Q: A leucine at the end of a target helix sits among phenylalanine, leucine and lysine side chains from a 64-residue minibinder. The target is a maleylpyruvate isomerase family mycothiol-dependent enzyme from Actinomycetes, or possibly one domain of it.

Target sequence: MDSDIVWQHIDAERTWMADLLEALPAEDWQQPSLCAGWTVRDVGAHLTFAQTPVQDLLWPALRAGFRYDVLVRDTALRSPLTHEEIVAKLRSFLGSRRRVAFITDLEPLIDILVHNQDIARPLGVDHPIPPDAAAAAADRVLGPRPRSGVGGHRATFASWPRTPSGRSATATRCTQPWAPTC

Starting binder: MFDVRILSYFIEALIESKDPKDRERALRLIKKALREVRESEDPSPEDLAILESPLRRYERVVAS

The predicted pose of the binder on its target:
């Protein structure tokens, strides 16, 4: 897929989500998303880290023990952003093609496509994914794994709360008020 | 292993496409995903169940 078309889809999805969240009543921000253990607010906060500089991720990565799934979860849950700040930050990304090094443009596309569904579906909002974007995203998800070091791309899409939330370590700690099992 | 839930969003979008080529692509993606889940070290019954829904939807669409 042409990079210009990929970024047109990303900007369209970012605009759609910013518009949805801006109009969303404060109580609905606390509704569970399809990301197990994350509210709509937590998913929105996660989306604001899409263009975070690598140097600002070094301390959070160390705190997470260099586990990508823990890093992603912690940055979302620890975000101090208000609802208005989340919306404003998403809008600030429009027109920017900034992304983490060593990834393709498809990774930020997949991230926004997936999380827009994780919010829209529980809210009962119909938001069809464009078929060309869906095809490119699906091929990337099933594509070859990176050889080493940067293997977080497939782990990014596969590491959503499913692994840490359902294990014994989670069962011994009820510090996550958004988790339904707490 | 990839998150099957994520893949199912994209497969559903392809099944709903008006273009038969997108629906054929959806079937190929379902088959590839099922193969990868079944060949994994710990095949999850939940992952297989998630892939069953888009397969049934594909079958309904092509039968109509």
């Amino acid at each position: 897929m042409d990079s210009d078309i990929v970024w047109q889809h990303i900007d369209a999805e970012r605009t759609w989500m910013a518009d949805l969240l801006e109009a969303l009543p404060a109580e609905d921000w606390q509704q569970p998303s399809l990301c197990a253990g994350w509210t709509v607010r937590d998913v929105g906060a996660h989306l604001t880290f899409a263009q975070t500089p690598v140097q600002d991720l070094l301390w959070p990565a160390l705190r997470a023990g260099f586990r990508y799934d823990v890093l992603v979860r912690d940055t979302a849950l620890r975000s101090p952003l208000t609802h208005e700040e989340i919306v404003a930050k998403l809008r600030s990304f429009l027109g920017s093609r900034r992304r983490v090094a060593f990834i393709t443009d498809l990774e930020p596309l997949i991230d926004i496509l997936v999380h827009n569904q994780d919010i829209a579906r529980p809210l009962g909002v119909d938001h069809p994914i464009p078929p060309d974007a869906a095809a490119a995203a699906a091929d990337r998800v099933l594509g070859p794994r990176p050889r080493s070091g940067v293997g977080g791309h497939r782990a990014t899409f596969a590491s959503w709360p499913r692994t840490p939330s359902g294990r014994s370590a989670t069962a011994t700690r009820c510090t996550q008020p958004w988790a339904p099992t707490c | 292993m990839f998150d099957v839930r994520i893949l199912s969003y994209f497969i559903e979008a392809l099944i709903e496409s008006k273009d038969p080529k997108d629906r054929e692509r959806a079937l190929r993606l379902i088959k590839k995903a099922l193969r990868e889940v079944r060949e994994s070290e710990d095949p999850s019954p939940e992952d297989l169940a998630i892939l069953e829904s888009p397969l049934r939807r594909y079958e309904r669409v092509v039968a109509s």

How do they meet?

A: That leucine is target Leu142. All structures here are predicted, and every verdict on binding is computed from their interfaces rather than measured. From binder helix 1, Leu7 rests on target Ala138 and Leu142, Phe10 lies among target Ile110, Leu113, Val114, Ile129, Ala134, Ala137 and Ala138, and Tyr9 reaches a more polar patch. From helix 2, Arg25 forms a salt bridge with target Asp139. Each variant mutates the current lead, the best binder so far.

Q: What does p.Leu7Arg + p.Ala13Glu + p.Glu36Gln do?

A: Predicted affinity decreases sharply. Arg7 gives up target Ala138 and Leu142 and only grazes Val141, in a shifted pose. Glu13 keeps alanine's contact with target Ile129, while Gln36 has no stable partner. Placing charges against nonpolar surface is a likely cost, though no single mutation can be blamed.

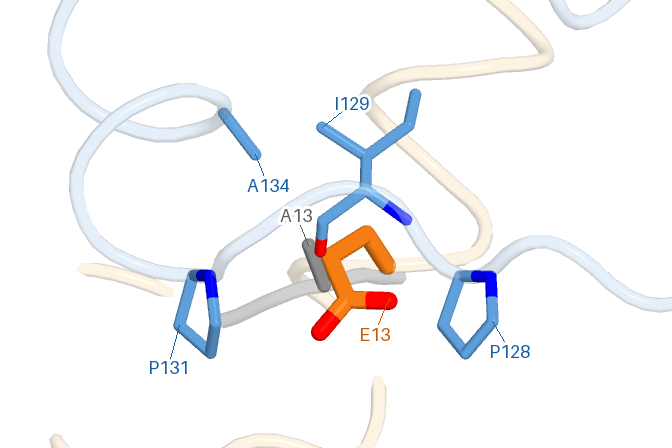
Binder p.Ala13Glu beside target Ile129 and Pro131, with the old side chain gray, the new one orange and target residues blue. Here and below, any dashes link polar atoms that lie close in one sampled model; some don't hold up in repeat predictions, and the text doesn't count them.

Q: And p.Phe10Leu + p.Arg25Lys?

A: It scores below the current lead. Leu10 retains only target Ala134 and Ala137, and the binder shifts. Lys25 preserves the salt bridge, which suggests that the trouble is leucine underfilling the phenylalanine's pocket.

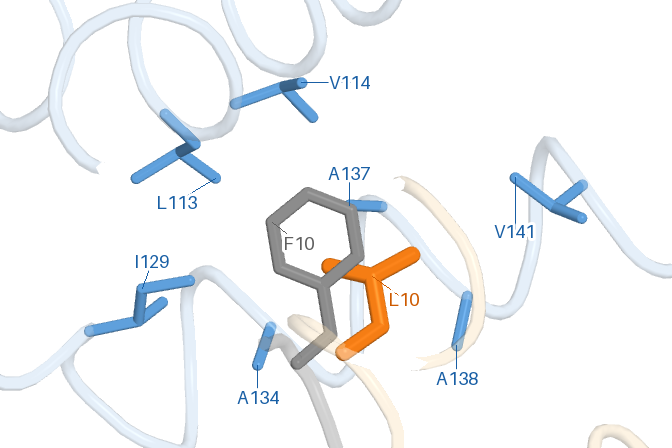
Binder p.Phe10Leu among target Leu113, Val114, Ile129, Ala134 and Ala137.

Q: How about p.Asp22Ala + p.Glu36Asp, both in helix 2?

A: That variant comes out behind in the prediction. Asp22 brushes target Pro131 and Glu36 brushes target Leu142, while neither replacement holds a contact. Such faint losses do not really explain the result.

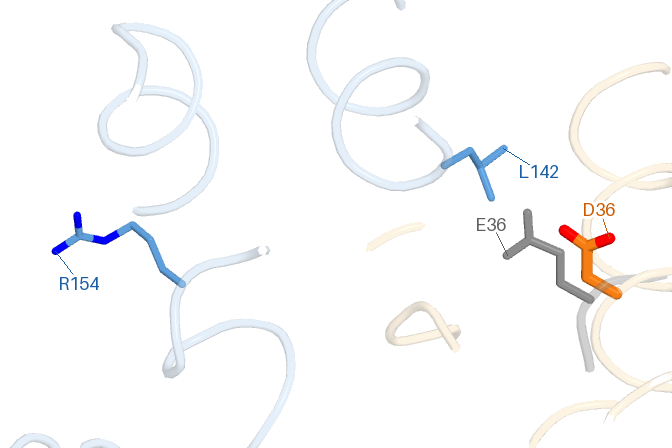
Binder p.Glu36Asp with target Leu142 and Arg154.

Q: What happens with p.Arg5Lys + p.Phe10Arg?

A: Predicted affinity decreases. In helix 1, Lys5 keeps arginine's salt bridge to target Asp118, and adds target Val114 and a hydrogen bond to the Leu34 backbone. Arg10 lies along target Ala134, Ala135 and Ala138, away from the pocket's larger hydrophobic residues, which probably suit a charge poorly. The pose moves, and binder Tyr9 loses its hydrogen bond to target Asp118.

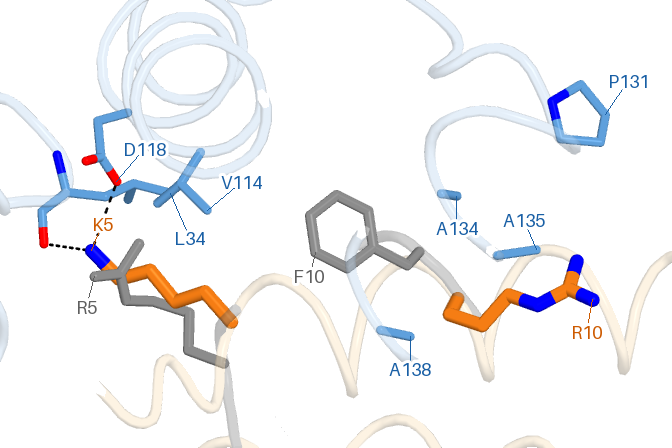
Binder p.Arg5Lys + p.Phe10Arg with target Leu34, Asp118, Ala134 and Ala138.

Q: Where does p.Met1Ala + p.Asp3Ala + p.Asp47Asn land?

A: Behind the current lead in the prediction. In the opening loop, Ala1 loses a faint touch on target Arg145, and Ala3 settles against target Phe157. In helix 3, Asn47 drops aspartate's salt bridge to target Arg162. Removing acids near that arginine may matter, but the pose also changes.

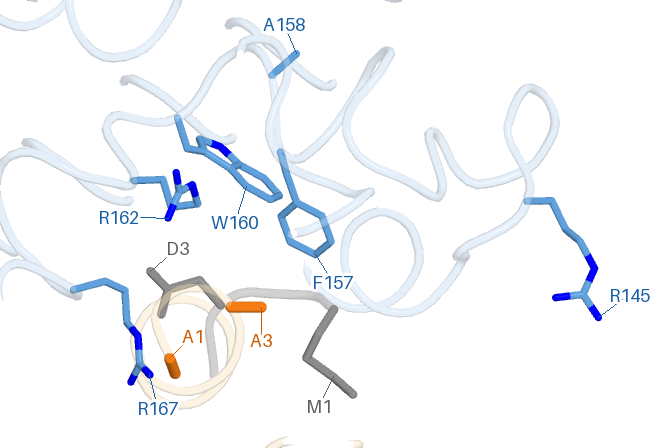
Binder p.Met1Ala + p.Asp3Ala with target Arg145, Phe157 and Arg162.

Q: What about p.Phe10Tyr + p.Leu14Tyr?

A: It scores far below the current lead. The binder cannot be placed reliably, so its new contacts are unknown. Phe10 occupies the nonpolar pocket and Leu14 covers target Pro131, Ala134 and Ala135, where added hydroxyls and bulk may fit badly.

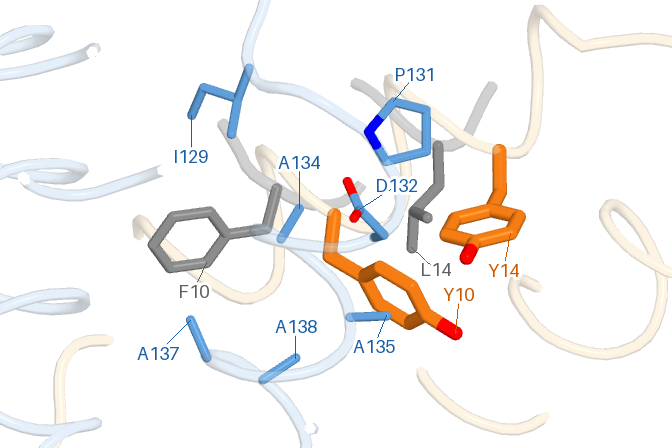
Binder p.Phe10Tyr + p.Leu14Tyr with target Ile129, Pro131, Ala134 and Ala138.

Q: And p.Tyr9Trp + p.Glu36Ala?

A: Predicted affinity increases, and this becomes the current lead. Trp9 keeps target Val114, Gln117 and Arg121, trading the Asp118 hydrogen bond for packing against Leu34. Ala36 makes no lasting contact, while binder Phe10 and Leu14 let go of target Ile110 and Ala134, respectively. The broader ring plausibly helps, although the alanine may contribute.

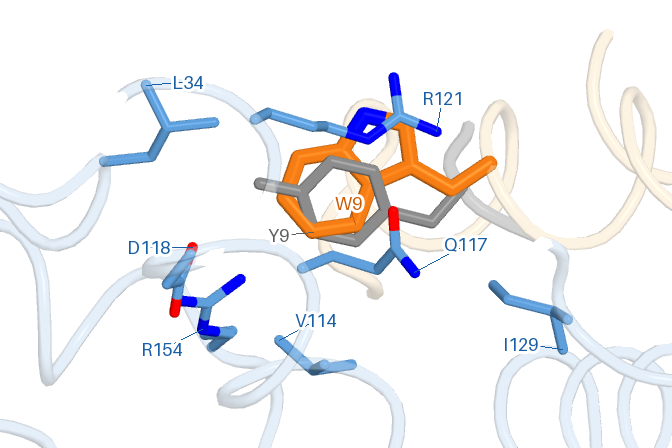
Binder p.Tyr9Trp among target Leu34, Val114, Gln117, Asp118 and Arg121.

Q: How does p.Phe2Tyr + p.Leu7Phe + p.Asp22Met fare?

A: It comes out behind in the prediction. Tyr2, in the opening loop, leaves target Val141 and Leu142 for Ile110, Trp160, Thr175 and Pro177. Phe7 adds target Phe157, and Met22 meets target Pro131 and Asp132. The rearranged binder loses its Arg25 salt bridge, and the new packing apparently fails to repay what is displaced.

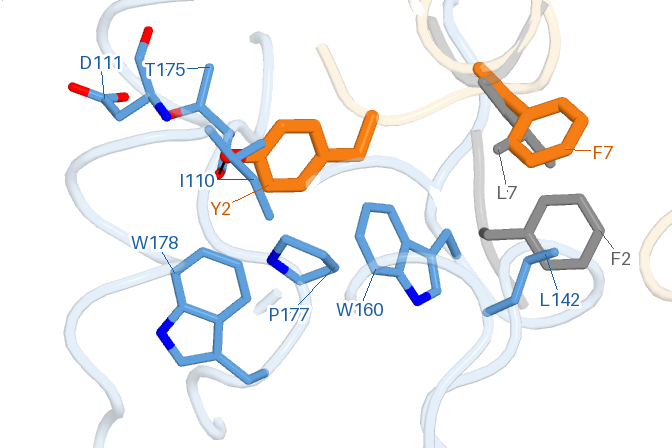
Binder p.Phe2Tyr + p.Leu7Phe with target Ile110, Leu142 and Trp160, the old binder overlaid on the new pose.

Q: What comes of p.Ser17Tyr + p.Lys32Val?

A: A decrease in predicted affinity. Loop residue Tyr17 meets target Pro131 just as serine does. In helix 2, Val32 hardly reaches target Leu142, so lysine's long hydrocarbon stem may be useful packing there.

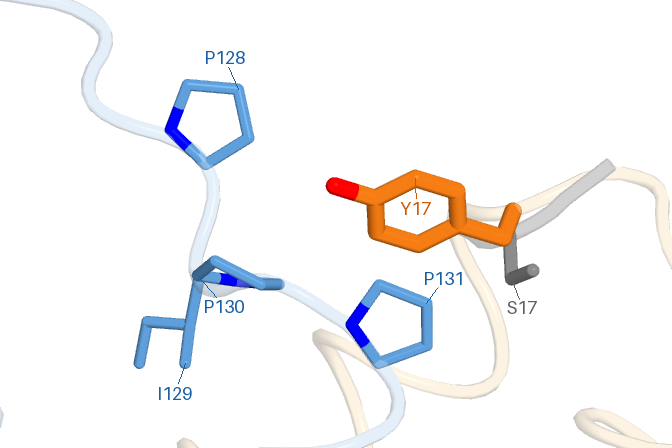
Binder p.Ser17Tyr near target Pro130 and Pro131, the old binder overlaid on the new pose.

Q: And p.Met1Asp + p.Phe2Met + p.Ile6Trp?

A: It scores about level with the current lead, which stays. Asp1 skims target Arg162, and Met2 abandons target Val141 and Leu142. In the altered pose, helix 1's Trp6 keeps target Val114 and adds Phe157, while binder Leu7 picks up target Val141. Gains and losses may cancel.

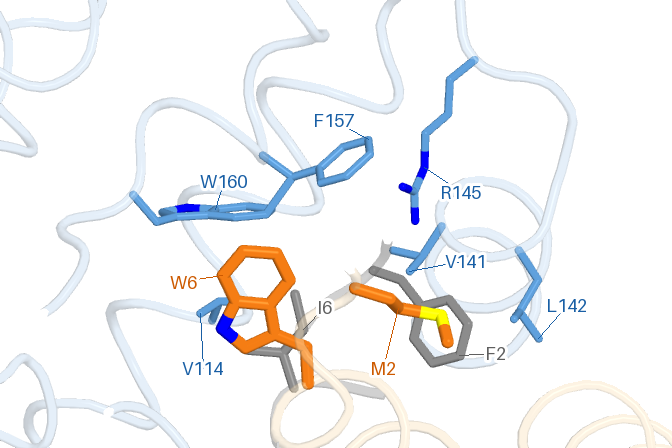
Binder p.Phe2Met + p.Ile6Trp with target Val114, Val141 and Phe157, the old binder overlaid on the new pose.

Q: What does p.Met1Gly + p.Phe2Tyr + p.Trp9Tyr give?

A: The prediction puts it behind. The binder shifts, Gly1 makes only glancing contacts, and Tyr2 holds target Leu142 without Val141. Tyr9 regains the hydrogen bond to target Asp118 but loses Leu34. This fits a preference for tryptophan without isolating it.

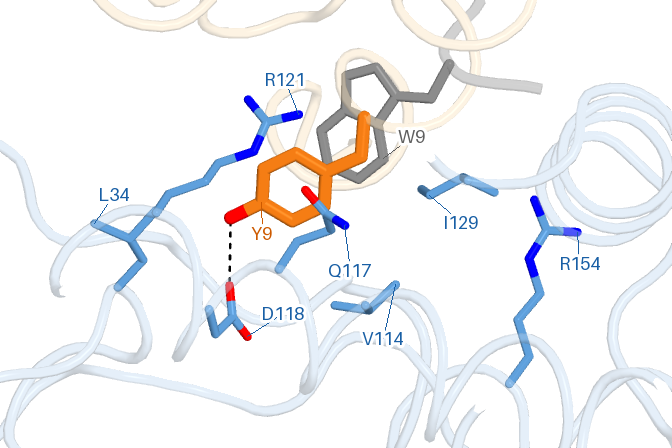
Binder p.Trp9Tyr with target Leu34, Asp118 and Arg121.

Q: How about p.Arg5Trp + p.Arg25Lys?

A: Predicted affinity is essentially unchanged, so neither mutation is kept. Trp5 exchanges a hydrogen bond to the target's Leu34 backbone for contact with its Arg162 and Pro164. Lys25 matches arginine against target Ala135 and Asp139, as expected of another long, positive side chain.

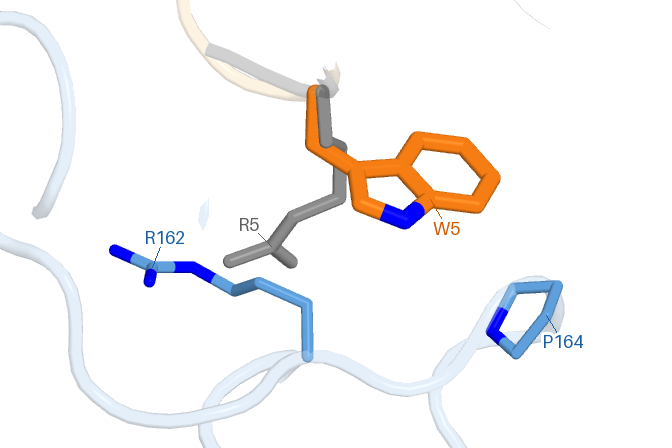
Binder p.Arg5Trp beside target Arg162 and Pro164, the old binder overlaid on the new pose.

Q: What happens with p.Asp3Glu + p.Leu7Lys + p.Leu29Val?

A: It comes out far behind in the prediction. Position 3 has no stable partner before or after. Lys7 keeps target Leu142 but loses Ala138, and helix 2's Val29 also leaves that alanine, for Leu142. The binder shifts and its Phe2 slips off target Leu142. Both variants with a positive charge at position 7 fare very poorly, suggesting that it needs to stay nonpolar.

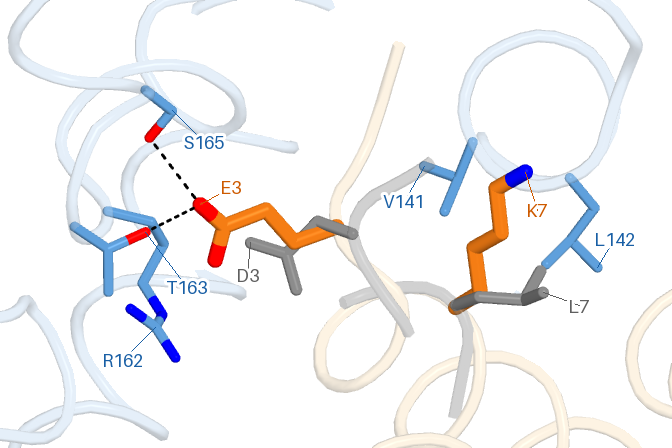
Binder p.Asp3Glu + p.Leu7Lys with target Val141, Leu142 and Arg162, the old binder overlaid on the new pose.

Q: And p.Ile6Thr + p.Asp22Glu + p.Ala33Ser?

A: This variant scores below the current lead. Thr6 still meets target Val114, Glu22 grazes target Ala135 instead of Pro131, and Ser33 remains at the fringe of target Leu142. The pose moves, but the contacts explain little. Threonine may be a poorer hydrophobic partner for valine.

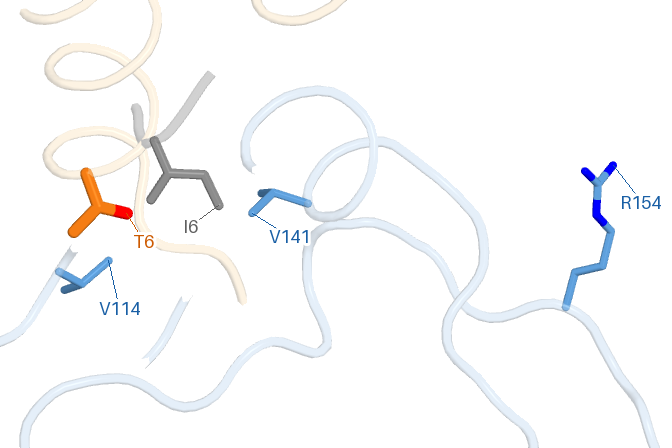
Binder p.Ile6Thr with target Val114 and Val141.

Q: Where does p.Met1Gly + p.Arg25Lys + p.Glu46Thr land?

A: Ahead in the prediction, making it the current lead. Gly1 lightly touches target Arg145 and Arg154, whereas methionine has no regular partner. Lys25 keeps target Ala135 and Asp139, and position 46, in helix 3, stays off the interface. Binder Ile6 gains target Arg162, but no one mutation clearly accounts for the improvement.

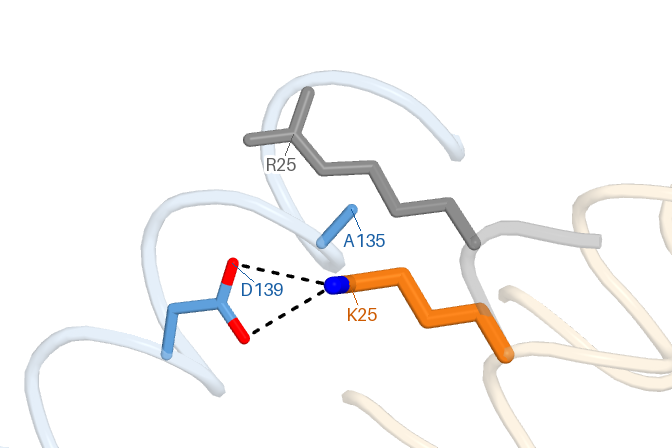
Binder p.Arg25Lys beside target Ala135 and Asp139.

Q: What about p.Trp9Tyr + p.Lys25Arg?

A: Predicted affinity decreases. Tyr9 keeps tryptophan's partners, even target Leu34, and hydrogen bonds to target Asp118, while Arg25 maintains the salt bridge. Reaching Leu34 therefore cannot be the whole story. In the shifted pose, binder Arg5 pairs with target Asp118, but binder Asp3 and Ile6 lose target Arg162, which may be the cost.

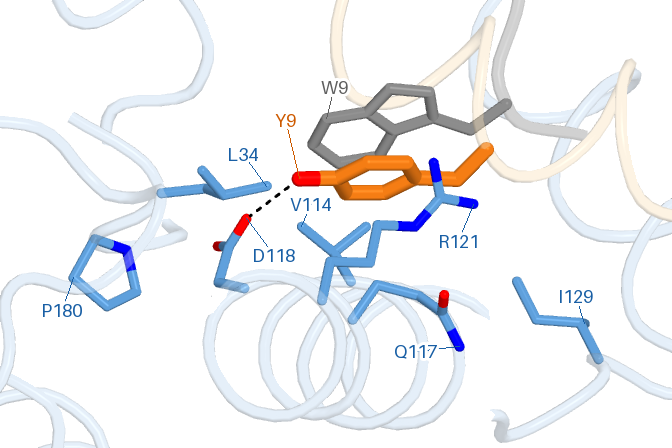
Binder p.Trp9Tyr among target Leu34, Val114, Gln117, Asp118 and Arg121.

Q: Which design is best overall?

A: The one carrying p.Met1Gly + p.Tyr9Trp + p.Arg25Lys + p.Glu36Ala + p.Glu46Thr. It scores above the start, and its interface is predicted with confidence.

Final binder: GFDVRILSWFIEALIESKDPKDREKALRLIKKALRAVRESEDPSPTDLAILESPLRRYERVVAS

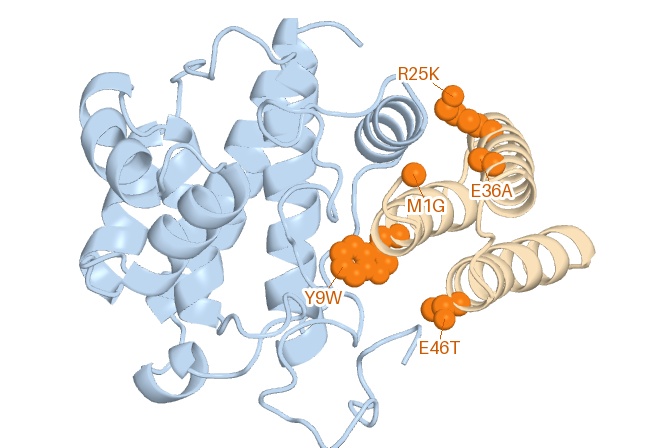
The final complex, with the target pale blue, the binder pale orange and side chains that differ from the start as orange spheres.

Q: What does this target want from a binder?

A: The predictions favor a hydrophobic face on helix 1: Phe10 in the pocket around target Leu113, Val114 and Ile129, Leu7 on target Ala138 and Leu142, and nonpolar support from binder Ile6, Ala13 and Leu14. At position 9 they lean toward tryptophan across target Leu34, Val114, Gln117 and Arg121. On helix 2 they favor Leu29 and Lys32 reaching target Ala138 and Leu142, with a positive residue at 25 facing target Asp139. Binder positions 2 and 5 appear more negotiable.

Because the mutations come in groups, these preferences are inferences. The predictions argue against charge at binder positions 7 and 10, a smaller or more polar replacement for Phe10, and shorter side chains at 29 and 32.